# Reading an antibody interface on YoeB

The surface this antibody Fv covers is mostly loop, with a tryptophan and a leucine set among charged residues, and it extends onto neighboring strands. It belongs to YoeB, a bacterial mRNA interferase.

Target sequence: MVVEISRKFTKQYDKAPLVIRLSFQNRLRIFKEAPYAPILQNHWLKGEWLGHRSINITGDWRAIYFHIDEQRVVFRAIGTHSQLYNK

Starting design: VH: EVQLVESGAEVKKPGSSVKVSCKASGYTSTRYYDHWVRQAPGQGLEWMGGIISRFGIAYYAQKFQGRVTITADESTSTAYMELSSLRSEDTAVYYCARLTEDIGSALDVWGQGTTVTVSS VL: QSALTQPASVSGSLGQSVTISCTGTSSDIGGNGDRSWYQQHPGKAPNLMIYENKRASGVSNRFSGSKSGNTASLTISGLQAEDEADYYCSSMGTPPRIVFGGGTKLTVL

Predicted starting complex, target first:
Amino acid sequence: MVVEISRKFTKQYDKAPLVIRLSFQNRLRIFKEAPYAPILQNHWLKGEWLGHRSINITGDWRAIYFHIDEQRVVFRAIGTHSQLYNK
Amino acid sequence: EVQLVESGAEVKKPGSSVKVSCKASGYTSTRYYDHWVRQAPGQGLEWMGGIISRFGIAYYAQKFQGRVTITADESTSTAYMELSSLRSEDTAVYYCARLTEDIGSALDVWGQGTTVTVSS
Amino acid sequence: QSALTQPASVSGSLGQSVTISCTGTSSDIGGNGDRSWYQQHPGKAPNLMIYENKRASGVSNRFSGSKSGNTASLTISGLQAEDEADYYCSSMGTPPRIVFGGGTKLTVL
């Protein structure tokens, strides 16, 4: 699986707390090996993010991605549940 | 409340193309994922591909890659599926179906189906 | 597609319950993906019955879905004549594509 990261994701990531950035690196490592590992809680999104998936980082932090094709994904956003879903 | 209405039945010759339309009414959201599913006589459901409206991203089943093109026109609320190089095994009912933002994971609205007959 | 396996047919008597199984693999359905169930009467489009173990709008509470491991089940209680139809399980895979089981014909005796 090839992982790409959007400019928007990079900006959000760079502003995230250090603990979140380190946790995402660990979750990304798990994702590359086993994208559906239970700890990730990888699932389809609704509403604004229709066609995208979410993985858990820690706490209420999530990372949102989508598939370009079978082998390639783009991470598009990272944030808390309320930051990402406007809830 | 949302309805999908497909274009009428078609009779085609081998080697030609068919383009089926699917017009939505009663749906106000711009967030949906429209799919095309066909069913040959006496057979099961076969997914062909789909298009996510807001991003214009289309995904195709490998079996149909290179023969199918799925597009959408948001100004007319109409999706299209074009299948080229038709052959007799393409005789089927072609359904459009919508995955709405409220459900997010299943096809909750279906068109009535378009019968395409390919015969010489 | 062959990724979701259903029995070809099941039968039950009026008023009884039946269960239709649907077995896949986590790799074929994008991990912990829920199954959806569609009912199709002859000559009609499919109709969504169950998604994420929830009933679609307007669906009788006689229909219920469950999942254990890689196997989902549709249970229909209090069988009625109108329940005689084809039933398809489905999942959304990755990239976001729909995978259908082969279908199960339910006969009400």

The structures here are computed rather than measured, so every effect on binding is a prediction too. Numbering runs sequentially along each chain. Antibody residues are labelled heavy or light, and all others belong to YoeB. Each mutant is compared with the baseline, the best design so far.

## 1. Heavy E101V and light E52Q/M92L

This mutant is predicted to bind far more weakly than the starting design. In the baseline, heavy Glu101 and Gly47 share a backbone hydrogen bond, light Glu52 forms a salt bridge with Lys46, and light Met92 rests against Trp44. Glutamine cannot keep that charge pairing, but the mutant has no reliable pose and no single mutation can be blamed.

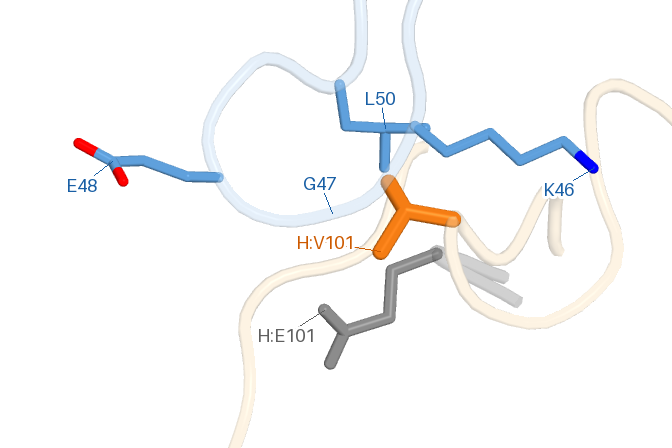
Heavy E101V is overlaid on the baseline pose near Lys46, Gly47 and Glu48, with the old side chain gray, the new one orange and target residues blue. Here and below, any dashes link polar atoms that lie close in one sampled model; only those that persist from model to model count as bonds in the text.

## 2. Light M92Q/T94L/P95L

These CDR-L3 mutations are predicted to be harmless together, but bring no gain and are not kept. Light Gln92 preserves methionine's packing and backbone hydrogen bond with Trp44. Light Leu94 trades threonine's hydrogen bond to Tyr36 for packing against Pro35, Tyr36 and Asn42, plus a backbone bond to His67. Light Leu95 still touches Glu70 but leaves Asp69.

Elsewhere, light Gly93 gains backbone bonds to Trp44 and Arg53, light Pro96 reaches His67, and the Lys46 salt bridge disappears. Gains and losses appear to cancel.

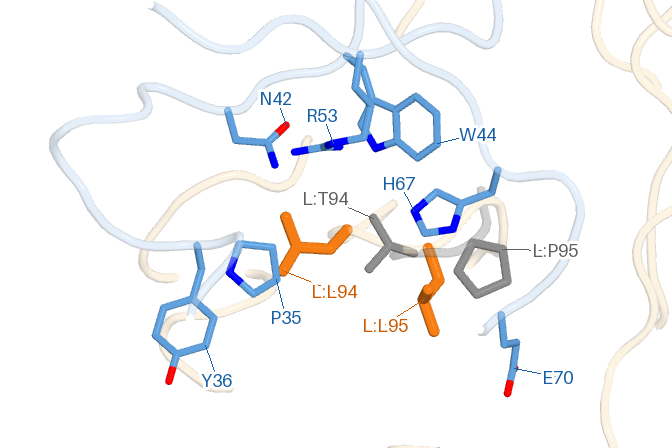
Light T94L/P95L is shown near Pro35, Tyr36, Asn42, His67 and Glu70, with the old binder overlaid on the new pose.

## 3. Light G30W

The modelled interaction gets weaker. Light Gly30, in CDR-L1, hydrogen-bonds to Arg53 through its backbone. Glycine permits backbone angles that other residues resist, so tryptophan may distort the loop, although the mutant cannot be placed with confidence.

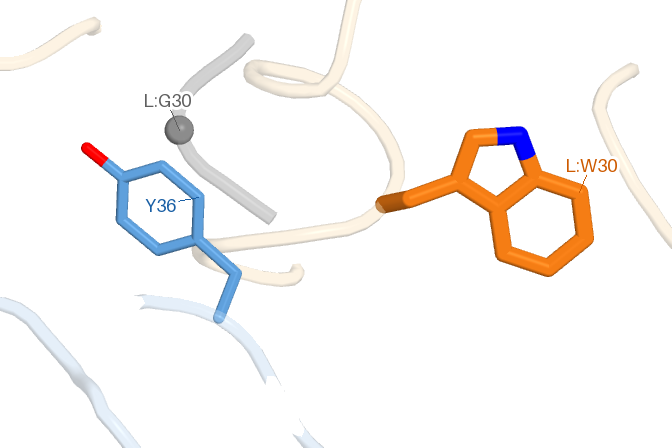
Light G30W is overlaid on the baseline pose beside Tyr36.

## 4. Heavy Y33L/F55G/L99F

This combination scores far below the baseline. Before mutation, heavy Phe55 in CDR-H2 lies against His52, while Leu50 meets heavy Leu99 and just grazes heavy Tyr33. Deleting one ring and reshaping both neighbors of Leu50 plausibly spoils the fit, but the new contacts are uncertain.

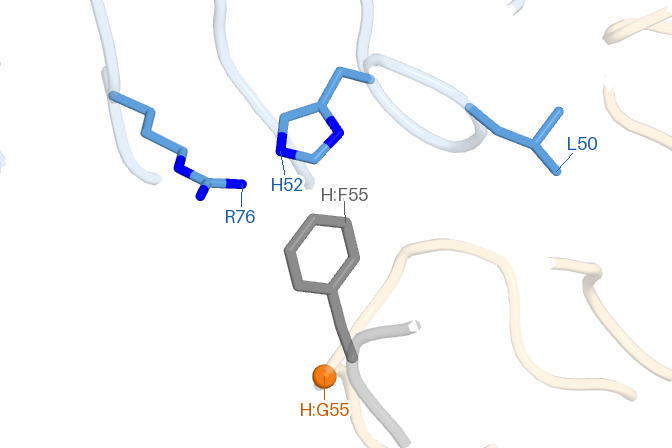
Heavy F55G is shown with Leu50, His52 and Arg76.

## 5. Light P95G

The mutation is computed to be unfavorable. Light Pro95 sits against Asp69 and Glu70, whereas the glycine mutant has no dependable pose. Leucine is tolerated here in mutant 2, so the cause may be lost side-chain bulk or added flexibility more than a strict need for proline.

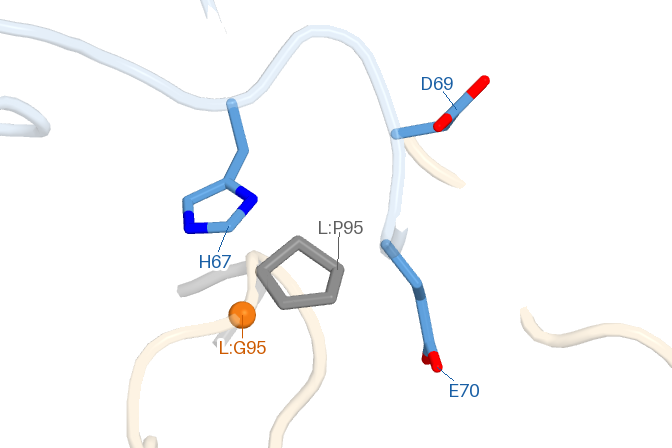
Light P95G is shown with His67, Asp69 and Glu70.

## 6. Heavy Y33K/F55V and light G30P

Predicted binding is much weaker. The mutations put a charge near hydrophobic Leu50, shrink the side chain that meets His52, and constrain the backbone that bonds to Arg53. Any of these could hurt, and no trustworthy pose shows which does.

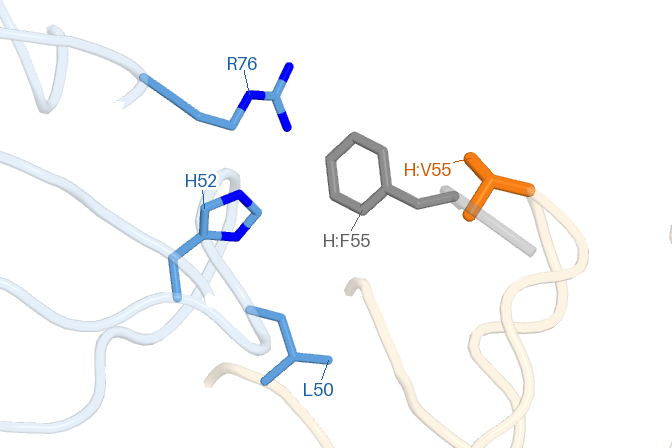
Heavy F55V is overlaid on the baseline pose near Leu50, His52 and Arg76.

## 7. Heavy F55Y/D102E and light D34Y

Together these are predicted to be very harmful. Heavy F55Y adds a hydroxyl to the ring against His52, and heavy D102E lengthens a residue that only brushes Lys46. Light Asp34 has no consistent target contact to lose. With the mutant's placement unresolved, the contacts do not explain so large a drop.

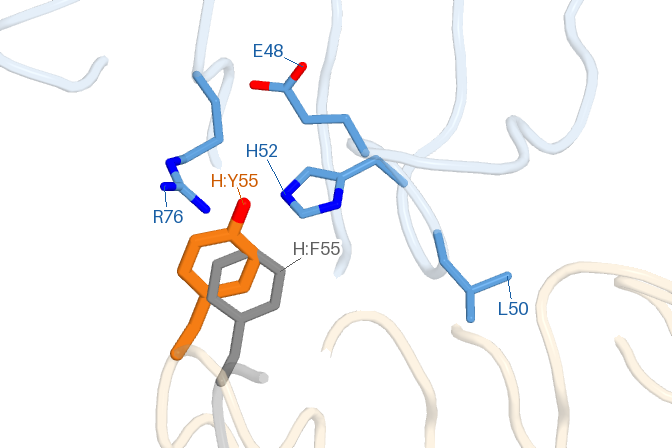
Heavy F55Y is shown with Glu48, Leu50, His52 and Arg76.

## 8. Heavy E101M/I103Q and light E52Y

The modelled interaction becomes far weaker. In the baseline, heavy Glu101 contacts Gly47, heavy Ile103 skims Lys46, and light Glu52 pairs with that lysine. Removing two negative charges near Lys46 may be costly, as in mutant 1, though neither mutant yields a clear pose.

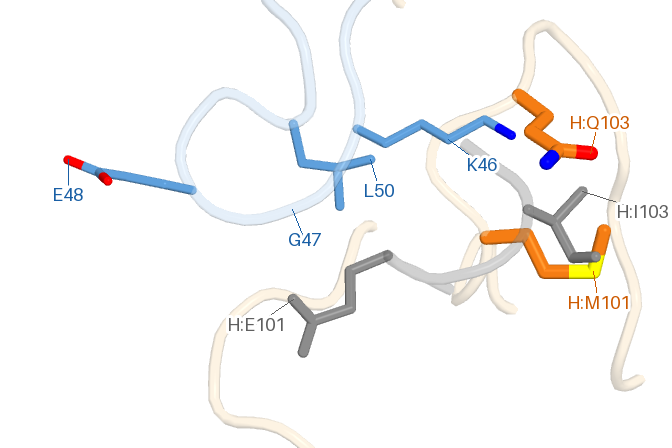
Heavy E101M/I103Q is overlaid on the baseline pose near Lys46, Gly47, Glu48 and Leu50.

## 9. Heavy R31Q

This CDR-H1 mutant scores below the baseline. Heavy Arg31 lies against Glu48. Glutamine is shorter and neutral, and may give up that contact without supplying a replacement, but its position is not reliably modelled.

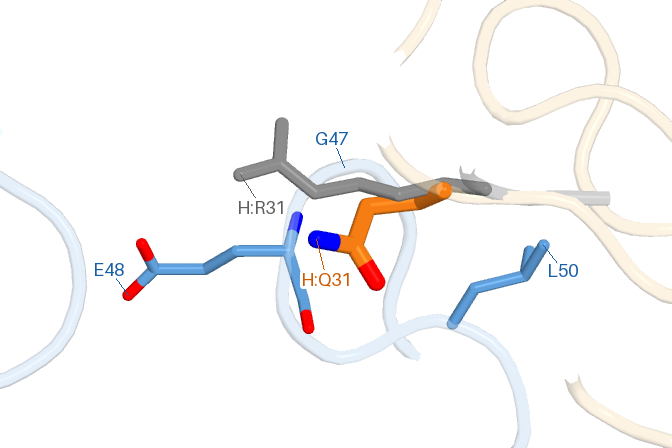
Heavy R31Q is shown with Gly47, Glu48 and Leu50.

## 10. Light G30E

The mutant is predicted to bind more weakly. An acid might seem a natural partner for Arg53, but light Gly30 engages that arginine through its backbone. No convincing pose emerges to support a new salt bridge.

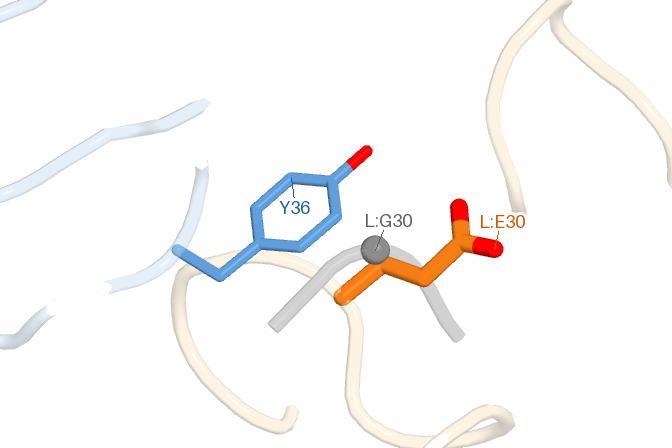
Light G30E is shown beside Tyr36.

## 11. Heavy R31Y and light G93L/P96W

This set is computed to be strongly unfavorable. Besides replacing the arginine against Glu48, it enlarges light Gly93, which grazes Trp44, and light Pro96, which rests on it. Crowding around Trp44 is a reasonable guess, though the new arrangement is undetermined.

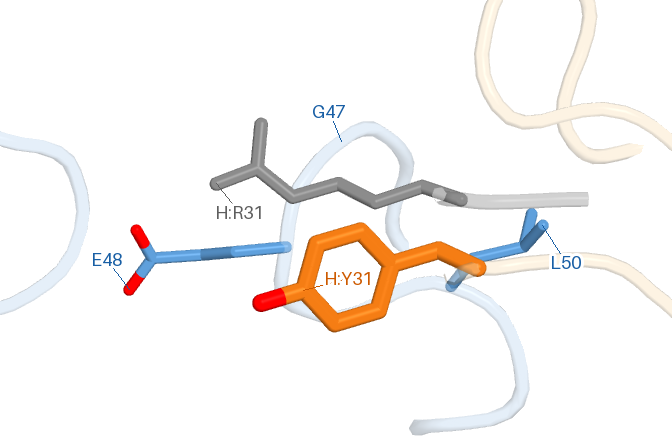
Heavy R31Y is shown with Gly47, Glu48 and Leu50.

## 12. Light G30D

Aspartate is also predicted to be harmful, and the fate of the backbone bond to Arg53 is unclear. An aromatic residue and acids of both lengths all score below glycine, suggesting that this position favors having no side chain.

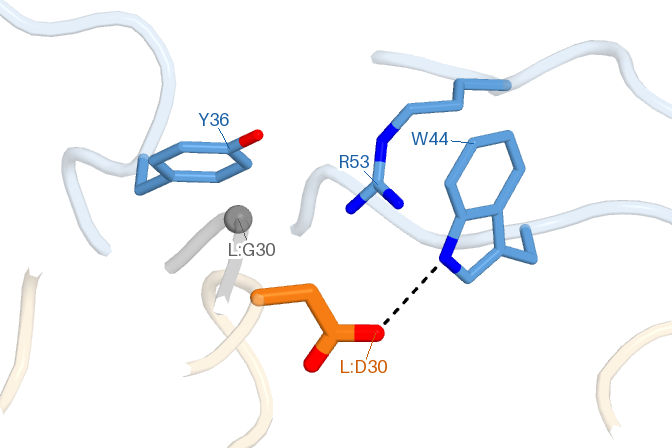
Light G30D is shown with Tyr36, Trp44 and Arg53.

## 13. Heavy S105T

This mutant is predicted to bind far more tightly and becomes the baseline. Heavy Ser105, in CDR-H3, makes no persistent target contact, whereas threonine packs against Trp44. Threonine keeps the hydroxyl and adds a methyl group, which suits a broad aromatic ring. Its branching may also steady the loop. Because the mutation stands alone, the gain can be assigned to it.

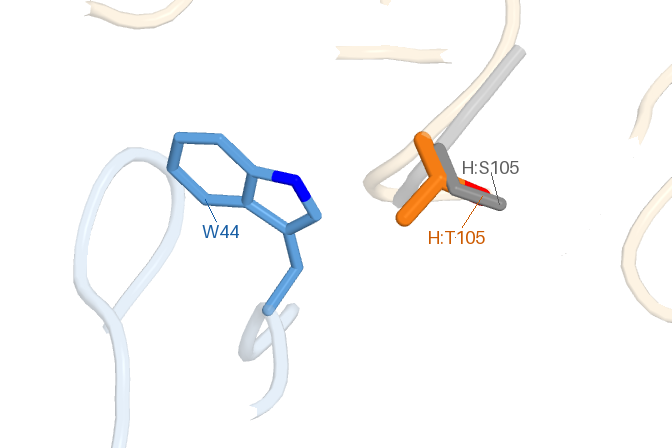
Heavy S105T is shown beside Trp44.

## 14. Heavy T100P and light M92D/R97G

The mutant scores far below the new baseline. Light R97G removes the side chain that forms a salt bridge with Glu70, and light M92D puts a charge where methionine meets Trp44. Proline may also bend CDR-H3 where heavy Thr100 brushes Leu50. The pose is uncertain, and these effects cannot be separated.

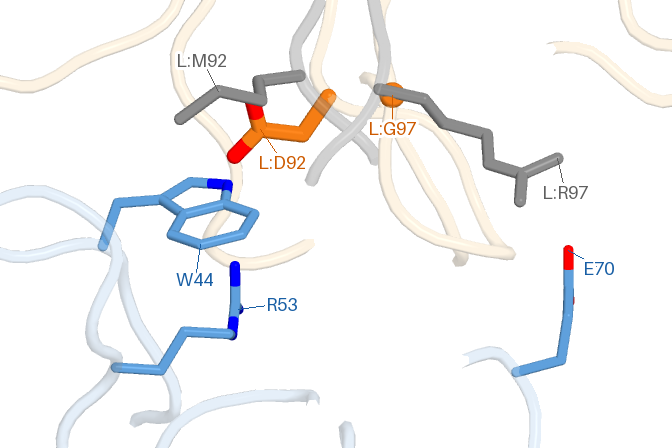
Light M92D/R97G is overlaid on the baseline pose near Trp44, Arg53 and Glu70.

## 15. Light D34Y

Added alone to the baseline, this mutation is computed to be highly unfavorable. Light Asp34, in CDR-L1, has no stable target contact and the mutant has no credible pose, so the contacts leave the loss unexplained.

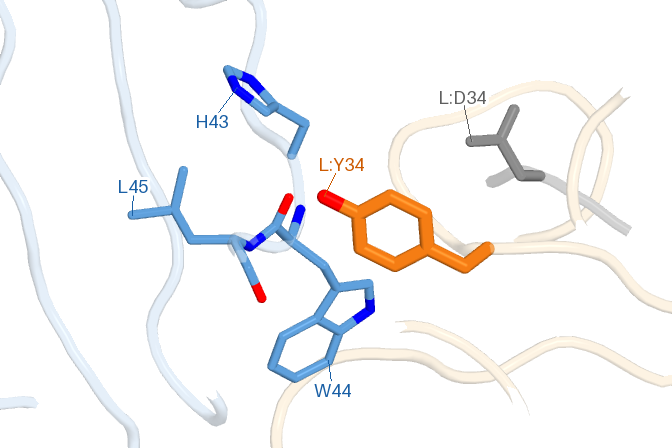
Light D34Y is overlaid on the baseline pose near His43, Trp44 and Leu45.

## 16. Heavy R31N/L107I and light D34Y

The modelled interaction gets stronger, and all three mutations are kept. Where arginine lies against Glu48, heavy Asn31 hydrogen-bonds to the backbone of Glu48 and Leu50, a role suited to its short amide. Light Tyr34 now packs against Trp44. Heavy position 107 makes no lasting target contact with either residue.

The surrounding interface shifts as well. Heavy Ile52 reaches Gly51, heavy Phe55 reaches Trp49, and heavy Ile103 gains a backbone bond to Lys46. The backbone bonds from heavy Glu101 to Gly47 and light Met92 to Trp44 are lost, as is the packing of heavy Thr105 against Trp44.

Since light D34Y alone is predicted to be very harmful, its effect may depend on its companions. None of the three can take individual credit.

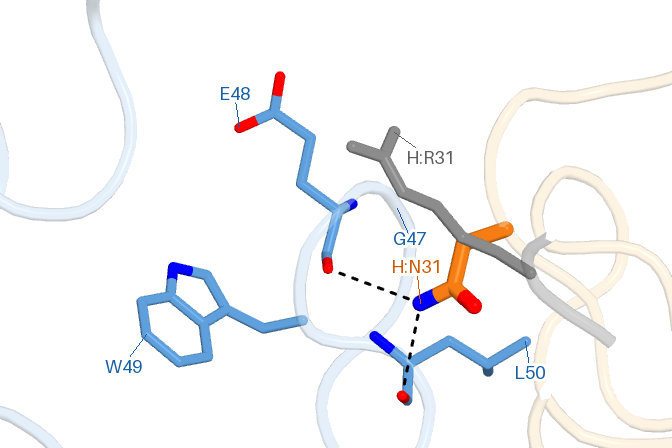
Heavy R31N is shown with Gly47, Glu48, Trp49 and Leu50.

## The resulting design

The best design is mutant 16, carrying heavy R31N/S105T/L107I and light D34Y. It is predicted to bind far more tightly than the starting design, with moderate confidence in the modelled interface.

Final sequence: VH: EVQLVESGAEVKKPGSSVKVSCKASGYTSTNYYDHWVRQAPGQGLEWMGGIISRFGIAYYAQKFQGRVTITADESTSTAYMELSSLRSEDTAVYYCARLTEDIGTAIDVWGQGTTVTVSS VL: QSALTQPASVSGSLGQSVTISCTGTSSDIGGNGYRSWYQQHPGKAPNLMIYENKRASGVSNRFSGSKSGNTASLTISGLQAEDEADYYCSSMGTPPRIVFGGGTKLTVL

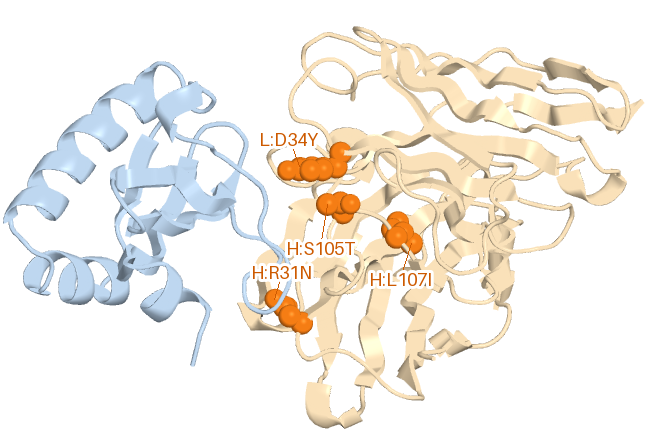
The whole final complex shows YoeB in pale blue and the antibody in pale orange, with side chains that differ from the start as orange spheres.

## What YoeB wants from a binder

The predictions favor close packing around Trp44, supplied by light Tyr34, Met92 and Pro96, with a backbone bond from heavy Gly104. Threonine at heavy 105 is the clearest single gain, although its own contact does not persist. Light Tyr34 is favored only alongside heavy R31N/L107I.

Along Lys46 to His52, the favored design combines hydrogen bonds from heavy Asn31 and the backbone of heavy Ile103 with hydrophobic packing from heavy Ile52, Phe55 and Leu99. Nearby, heavy Ile57 covers Phe66, heavy Tyr59 bonds to the His67 backbone, light Thr94 bonds to Tyr36 and Arg53, and light Arg97 offers Glu70 a positive charge.

The predictions argue against replacing light Gly30 with a bulky or acidic residue, trimming light Pro95 to glycine, or placing glutamine at heavy 31. More tentatively, because the evidence comes from combined mutations, they disfavor shrinking heavy Phe55, removing light Arg97 or both acids near Lys46, and introducing charge or large side chains where CDR-L3 meets Trp44.